The target is an EFR1 family ferredoxin from Selenomonadaceae: MVIYFSATGTNKYVAQELAKATGEAMLPLKDLVRNNKYDIKIADGENLGIVVPTYWEGLPSILLDYLEKVRFEFAGSNHYCYFVATYGCDYGNILSTAQKEFSKVGVHFDSLYAARFVDNWSPMFYLKDASRNRCAEENGEAETRRIVQQVLCKEKGHTMPNQ

The starting design is an 87-residue minibinder: PSEEEARQAFLGMGMTQNGFEAHMLLAQAREKYKGKNSKKALARLKRIKKLYRKAMVRVEMADGVIPEEALKEVLSYLAQIKEILAQ

Backbone model:
Amino acid sequence: MVIYFSATGTNKYVAQELAKATGEAMLPLKDLVRNNKYDIKIADGENLGIVVPTYWEGLPSILLDYLEKVRFEFAGSNHYCYFVATYGCDYGNILSTAQKEFSKVGVHFDSLYAARFVDNWSPMFYLKDASRNRCAEENGEAETRRIVQQVLCKEKGHTMPNQ
Amino acid sequence: PSEEEARQAFLGMGMTQNGFEAHMLLAQAREKYKGKNSKKALARLKRIKKLYRKAMVRVEMADGVIPEEALKEVLSYLAQIKEILAQ
Repeated sequence: MVIYFSATGTNKYVAQELAKATGEAMLPLKDLVRNNKYDIKIADGENLGIVVPTYWEGLPSILLDYLEKVRFEFAGSNHYCYFVATYGCDYGNILSTAQKEFSKVGVHFDSLYAARFVDNWSPMFYLKDASRNRCAEENGEAETRRIVQQVLCKEKGHTMPNQ
Repeated sequence: PSEEEARQAFLGMGMTQNGFEAHMLLAQAREKYKGKNSKKALARLKRIKKLYRKAMVRVEMADGVIPEEALKEVLSYLAQIKEILAQ
């Protein structure tokens, strides 16, 4: 399953590409919250993916609030757990923060990824030049394709240093 | 970046004006209590962070427009942050 939060559509795009490639179900975090879905069962052989934006204060507050209530139940031992943060300029310490917060609910990520989406997501980088904006979108798509391949291979031990 | 540049960046991330105000109040709190290790200062910052998070959950749950009842809650949380900062 791919649990995602998306304000502008970027994280939905990343989750869609992952779901298409892996055959995983997509679960919008807003819907999990609205429907009071706090018991999450991961079947044997099923992956758990988390896809969220990087905010200035780190993880989205909706995710932190959800983690205070959620129970993840893993059936068997054959799982691949991964985290993807999207960012514009800087992802800071979001990967180490995510692992720390998810450890509290019994989730250890096999790999943590950060995907850069520049120029379309920041007014400072929303540019006068449409061709430059198109190049930035293509960079985010290429970052997504790379992460999709790493997830398909179930790459373990991948992370990025704090910024 | 200027306050207006920061506002436009925040709105570009799909946050509301109320989300930007919450962010600015948290930034003020972090600056006010920077380097302060008293029990009172730590408790105040912890309370502000909790109020910030409650406000931002409502902002993040919104689909473009914050519903009236959720907006009342957001404004109440922001007012409580301002009250703590005034102490």

At the site, the binder's first two helices meet target Trp56 and Glu57. Its third helix and the following loop cross target Pro60 to Glu68 and reach target Lys30 and Arg34. All structures and binding outcomes here are computed, not measured. Each step mutates the current lead, initially the starting design.

Problem: Does E60L, in helix 3, make a better binder?

Solution: No, a poorer one is predicted. Binder Glu60 packs against target Phe5, Tyr55 and Pro60 to Ile62, hydrogen-bonding to the backbone of Ser61 and Ile62. Leucine keeps some packing but cannot make those bonds, which probably explains the loss.

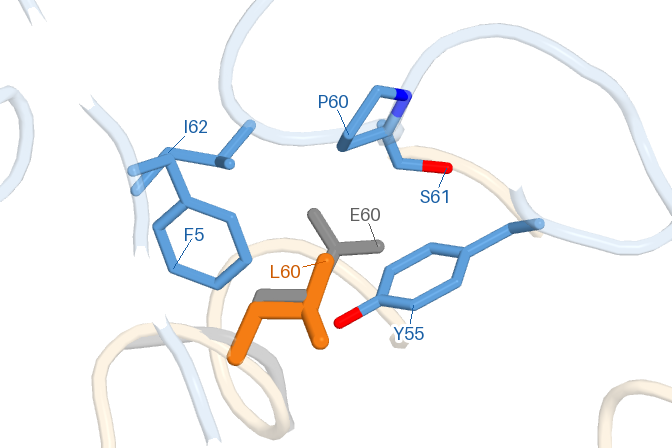
E60L beside target Phe5, Tyr55, Pro60, Ser61 and Ile62, with the old side chain gray, the new one orange and target residues blue. The close-ups each come from a single predicted structure, whose polar contacts are dashed; the text counts only contacts that most of the models share.

Problem: Is binding worse or better with F10H, in helix 1?

Solution: Neither, by prediction. Binder Phe10 rests on target Trp56, whereas histidine finds no steady partner and the binder shifts. That ring contact seems dispensable.

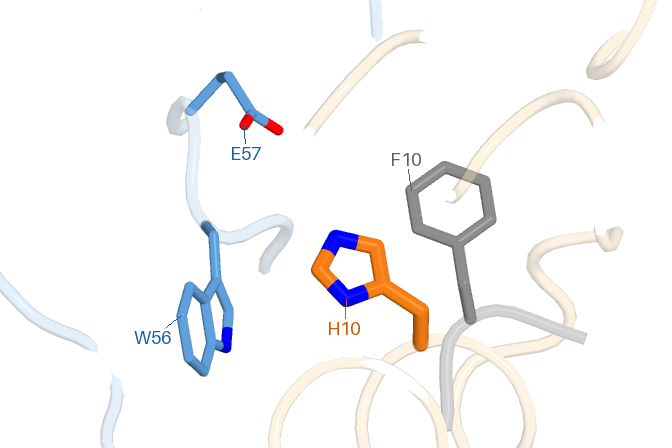
F10H with target Trp56 and Glu57.

Problem: What happens with M56F, in helix 3?

Solution: Predicted binding gets much weaker. Binder Met56 only grazes target Ser61, yet with phenylalanine the complex cannot be modelled reliably. A rigid ring may not fit here.

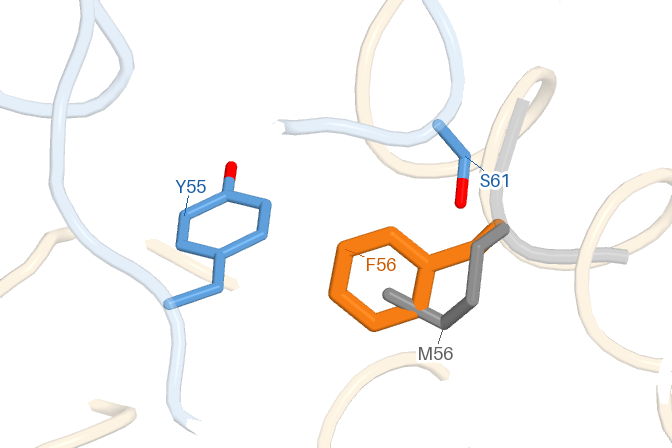
M56F with target Tyr55 and Ser61.

Problem: What would you expect from Y52Q, in helix 3?

Solution: Probably no change in predicted binding. Binder Tyr52 packs against target Glu57, while glutamine merely brushes target Ser61. Other packing is lost, but binder Met24 gains contact with target Trp56, perhaps compensating.

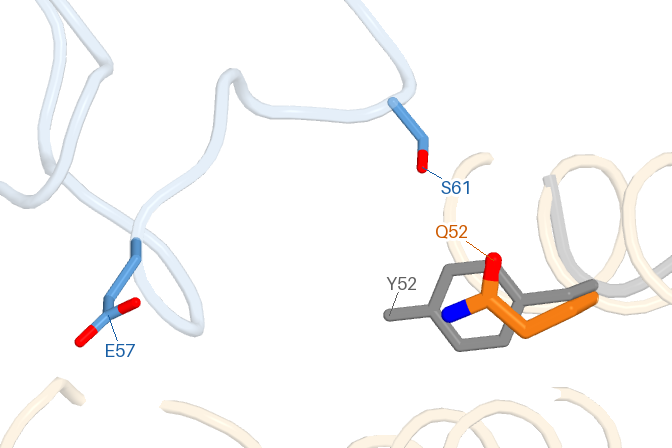
Y52Q with target Glu57 and Ser61.

Problem: How would G14I, in the loop after helix 1, change the interaction?

Solution: It is predicted to weaken it. Binder Gly14 lightly touches target Ala7 and Thr8. Isoleucine makes no lasting contact, the binder shifts, and its Met15 leaves target Tyr55. The loop may need glycine's small size or flexibility.

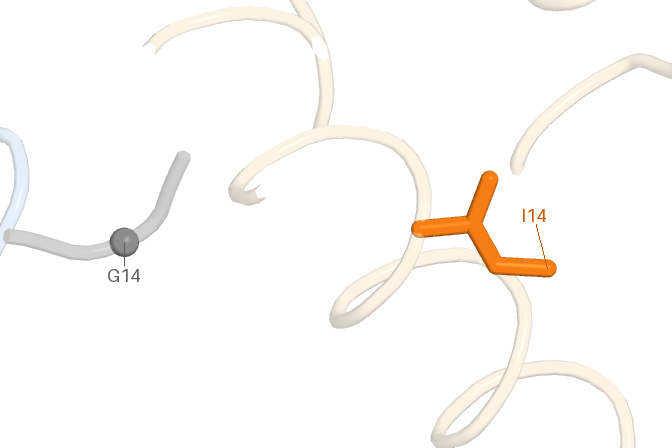
G14I, with the old binder laid onto the new pose and no target residue near enough to draw.

Problem: Does M56Y + E60M, both in helix 3, improve on the current lead?

Solution: No, it is predicted to be far poorer, with no reliable placement on the target. It adds a ring at binder position 56 and removes the hydrogen-bonding carboxylate at 60. Either could be responsible.

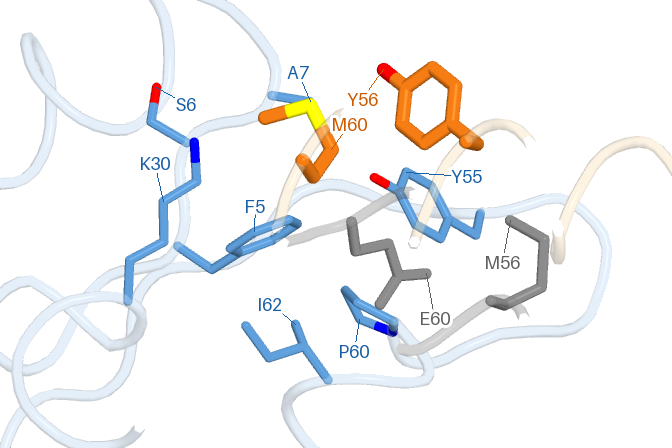
M56Y + E60M with target residues including Phe5, Tyr55, Pro60 and Ile62.

Problem: Is binding worse or better with P1I + R53Y, at the N-terminus and in helix 3?

Solution: Much worse, by prediction, and no dependable complex emerges. Binder Pro1 hardly reaches target Met124, whereas binder Arg53 forms salt bridges with target Asp65 and Glu68. Losing that charge is the likelier cause, though the mutations are not separated.

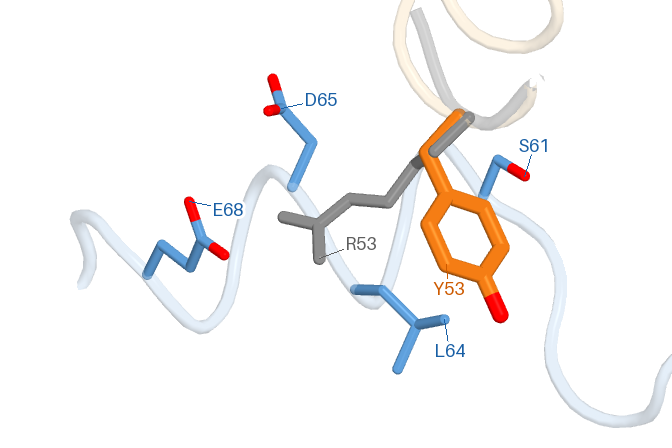
R53Y laid onto the earlier pose, with target Ser61, Leu64, Asp65 and Glu68.

Problem: What happens with A6L, in helix 1?

Solution: Predicted binding is roughly unchanged. Leucine lies against target Trp56 as alanine does, reaching no new partner.

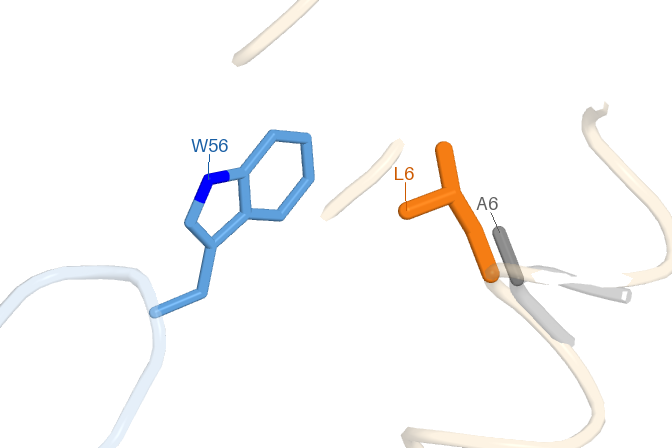
A6L with target Trp56.

Problem: What should R53H do to binding?

Solution: The prediction is a large drop, with no credible binding mode. Histidine is shorter than arginine and mostly neutral, so it probably cannot replace the salt bridges to target Asp65 and Glu68.

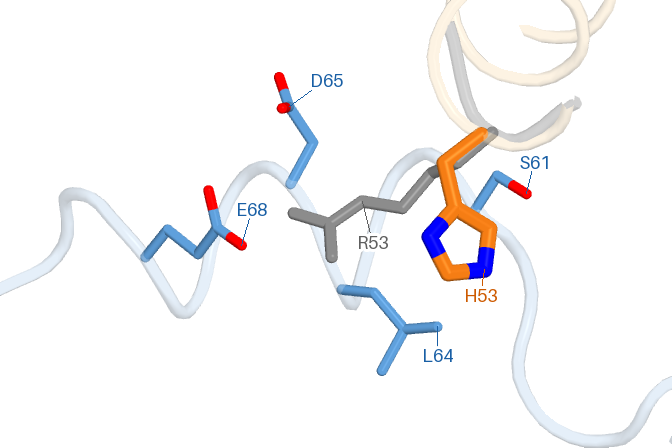
R53H laid onto the earlier pose, with target Ser61, Leu64, Asp65 and Glu68.

Problem: How would R53H + E60R change the interaction?

Solution: It is predicted to weaken it greatly, leaving placement uncertain. Arginine at binder position 60 cannot accept hydrogen bonds as glutamate does, but R53H alone already unsettles the complex, so the effect of E60R is unknown.

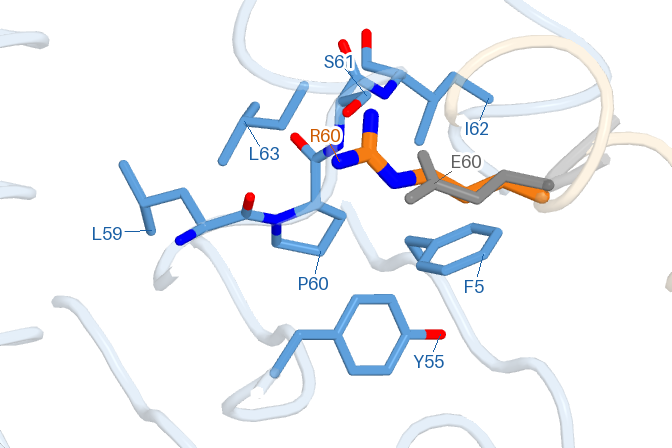
E60R laid onto the earlier pose, with target residues including Phe5, Tyr55, Ser61 and Ile62.

Problem: Does A6L + G12A, both in helix 1, make a better binder?

Solution: Yes, by prediction, and it becomes the current lead. Binder Gly12 only skims target Thr8, whereas alanine packs against target Trp121 and may also steady the helix. Binder Leu6 still meets target Trp56. Since A6L alone is neutral, G12A probably supplies the gain, alone or in combination.

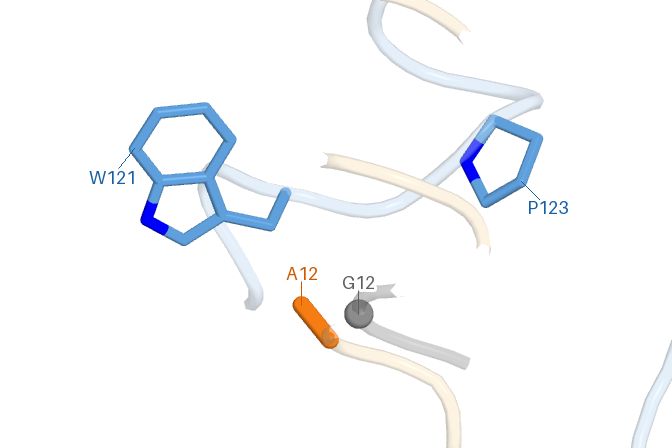
G12A with target Trp121 and Pro123.

Problem: Is binding worse or better with F10Y?

Solution: Neither, in the model. Both rings lie against target Trp56, and the hydroxyl adds no apparent interaction.

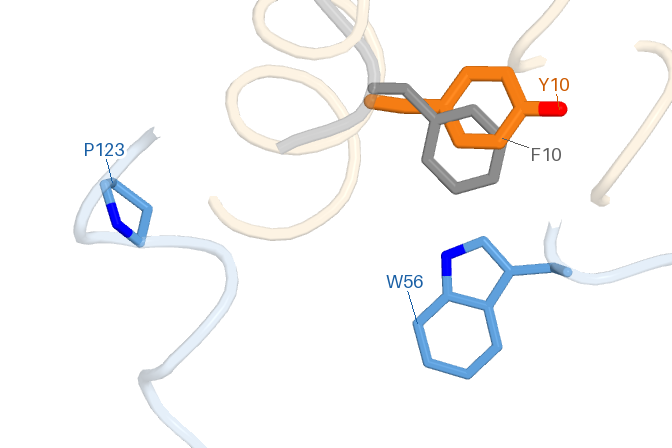
F10Y with target Trp56 and Pro123.

Problem: What happens with A27Q, in helix 2?

Solution: Predicted binding improves, and the mutation joins the current lead. Binder Ala27 has no steady partner, but the longer glutamine hydrogen-bonds to target Glu57. This seems to outweigh binder Phe10 slipping off target Trp56.

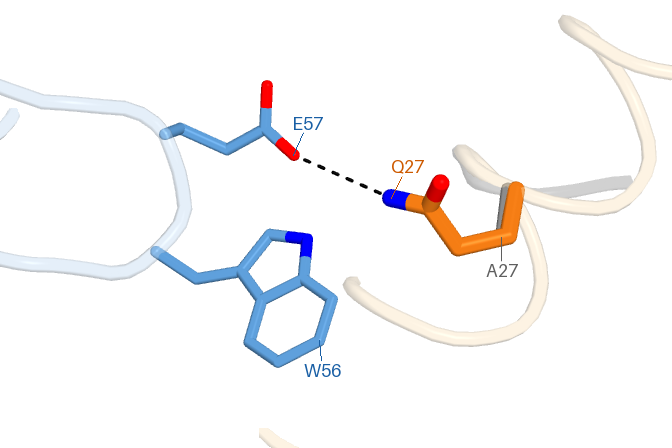
A27Q with target Trp56 and Glu57.

Problem: What would you expect from R53K?

Solution: Probably nothing, as computed binding holds level. In the current lead, binder Arg53 has a salt bridge only with target Glu68. Lysine keeps it while losing the packing against target Leu64, suggesting that a long, positive side chain is what counts.

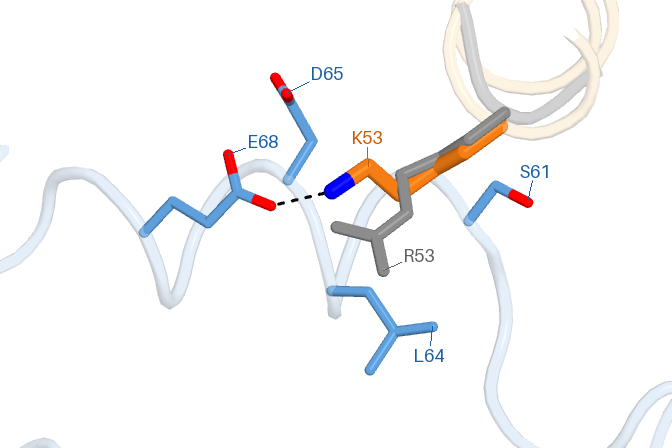
R53K with target Ser61, Leu64, Asp65 and Glu68.

Problem: How would M15L, in the loop after helix 1, change the interaction?

Solution: It is predicted to strengthen it, and is carried forward. Both side chains pack against target Tyr55, so the contacts do not explain the gain. The less flexible leucine may settle more readily.

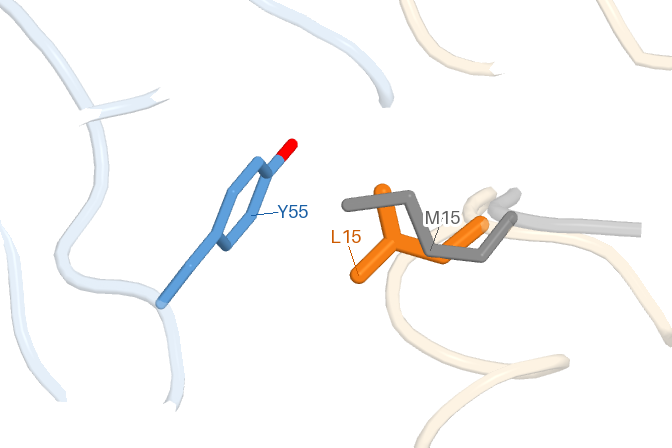
M15L with target Tyr55.

Problem: Does V57S, in helix 3, improve on the current lead?

Solution: No, weaker binding is predicted. Binder Val57 packs against target Ser61 and Asp65. Serine hydrogen-bonds to both, and binder Arg53 regains its bridge to Asp65, but binder Met61 loses its backbone bond to target Arg34. The new polar contacts apparently do not repay that loss and the missing packing.

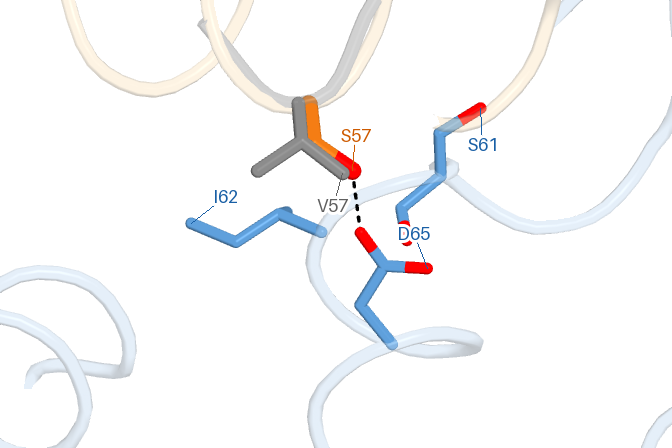
V57S with target Ser61, Ile62 and Asp65.

Problem: Is binding worse or better with F10Y + R30K, in helices 1 and 2?

Solution: Neither, by prediction. Binder Phe10, back against target Trp56 in the current lead, gives way to a tyrosine that packs likewise. Binder Lys30 preserves arginine's salt bridge with target Glu57.

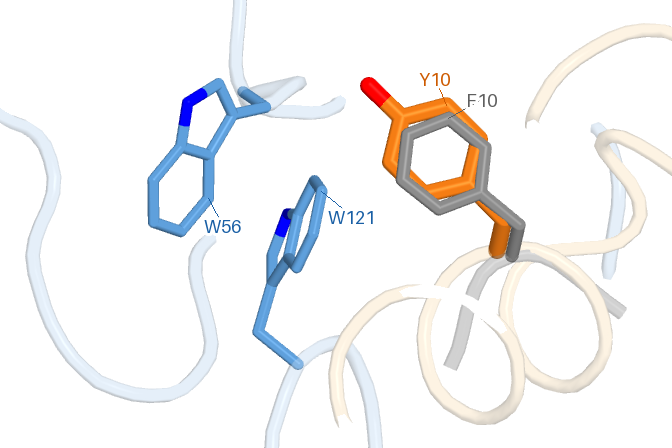
F10Y with target Trp56 and Trp121.

Problem: What happens with H23F, in helix 2?

Solution: Modelled binding stays about the same. Phenylalanine keeps histidine's contact with target Trp56 and also touches target Glu57, though a nonpolar ring probably offers that acid little.

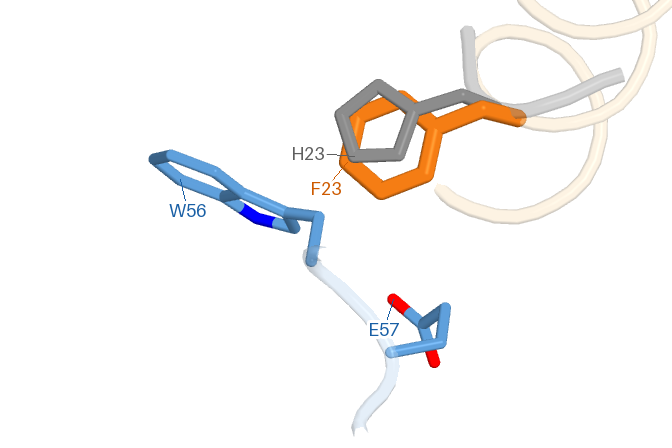
H23F with target Trp56 and Glu57.

The best design carries A6L + G12A + M15L + A27Q. It is predicted to bind far better than the start, with a confidently modelled interface: PSEEELRQAFLAMGLTQNGFEAHMLLQQAREKYKGKNSKKALARLKRIKKLYRKAMVRVEMADGVIPEEALKEVLSYLAQIKEILAQ

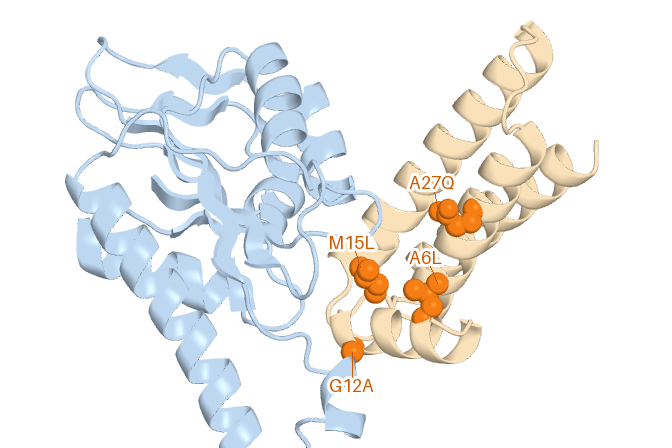
The final complex, with the target pale blue, the binder pale orange and side chains that differ from the start as orange spheres.

The predictions favor a binder anchored through helix 3. They want glutamate at binder position 60 to hydrogen-bond to the target backbone, arginine or lysine at 53 to pair with target Glu68, and valine at 57 for packing. Binder Met61 to Asp63 also engage target Lys30 and Arg34, though no step tests them.

Elsewhere, they favor alanine at binder position 12 against target Trp121, leucine at 15 against target Tyr55, and glutamine at 27 facing target Glu57, with a positive residue kept at 30. Binder positions 6, 10, 23 and 52 tolerate the changes tried.

They disfavor aromatic rings at binder positions 53 and 56, a bulky replacement for binder Gly14, a nonpolar residue at 60, and trading the packing at 57 for serine's hydrogen bonds.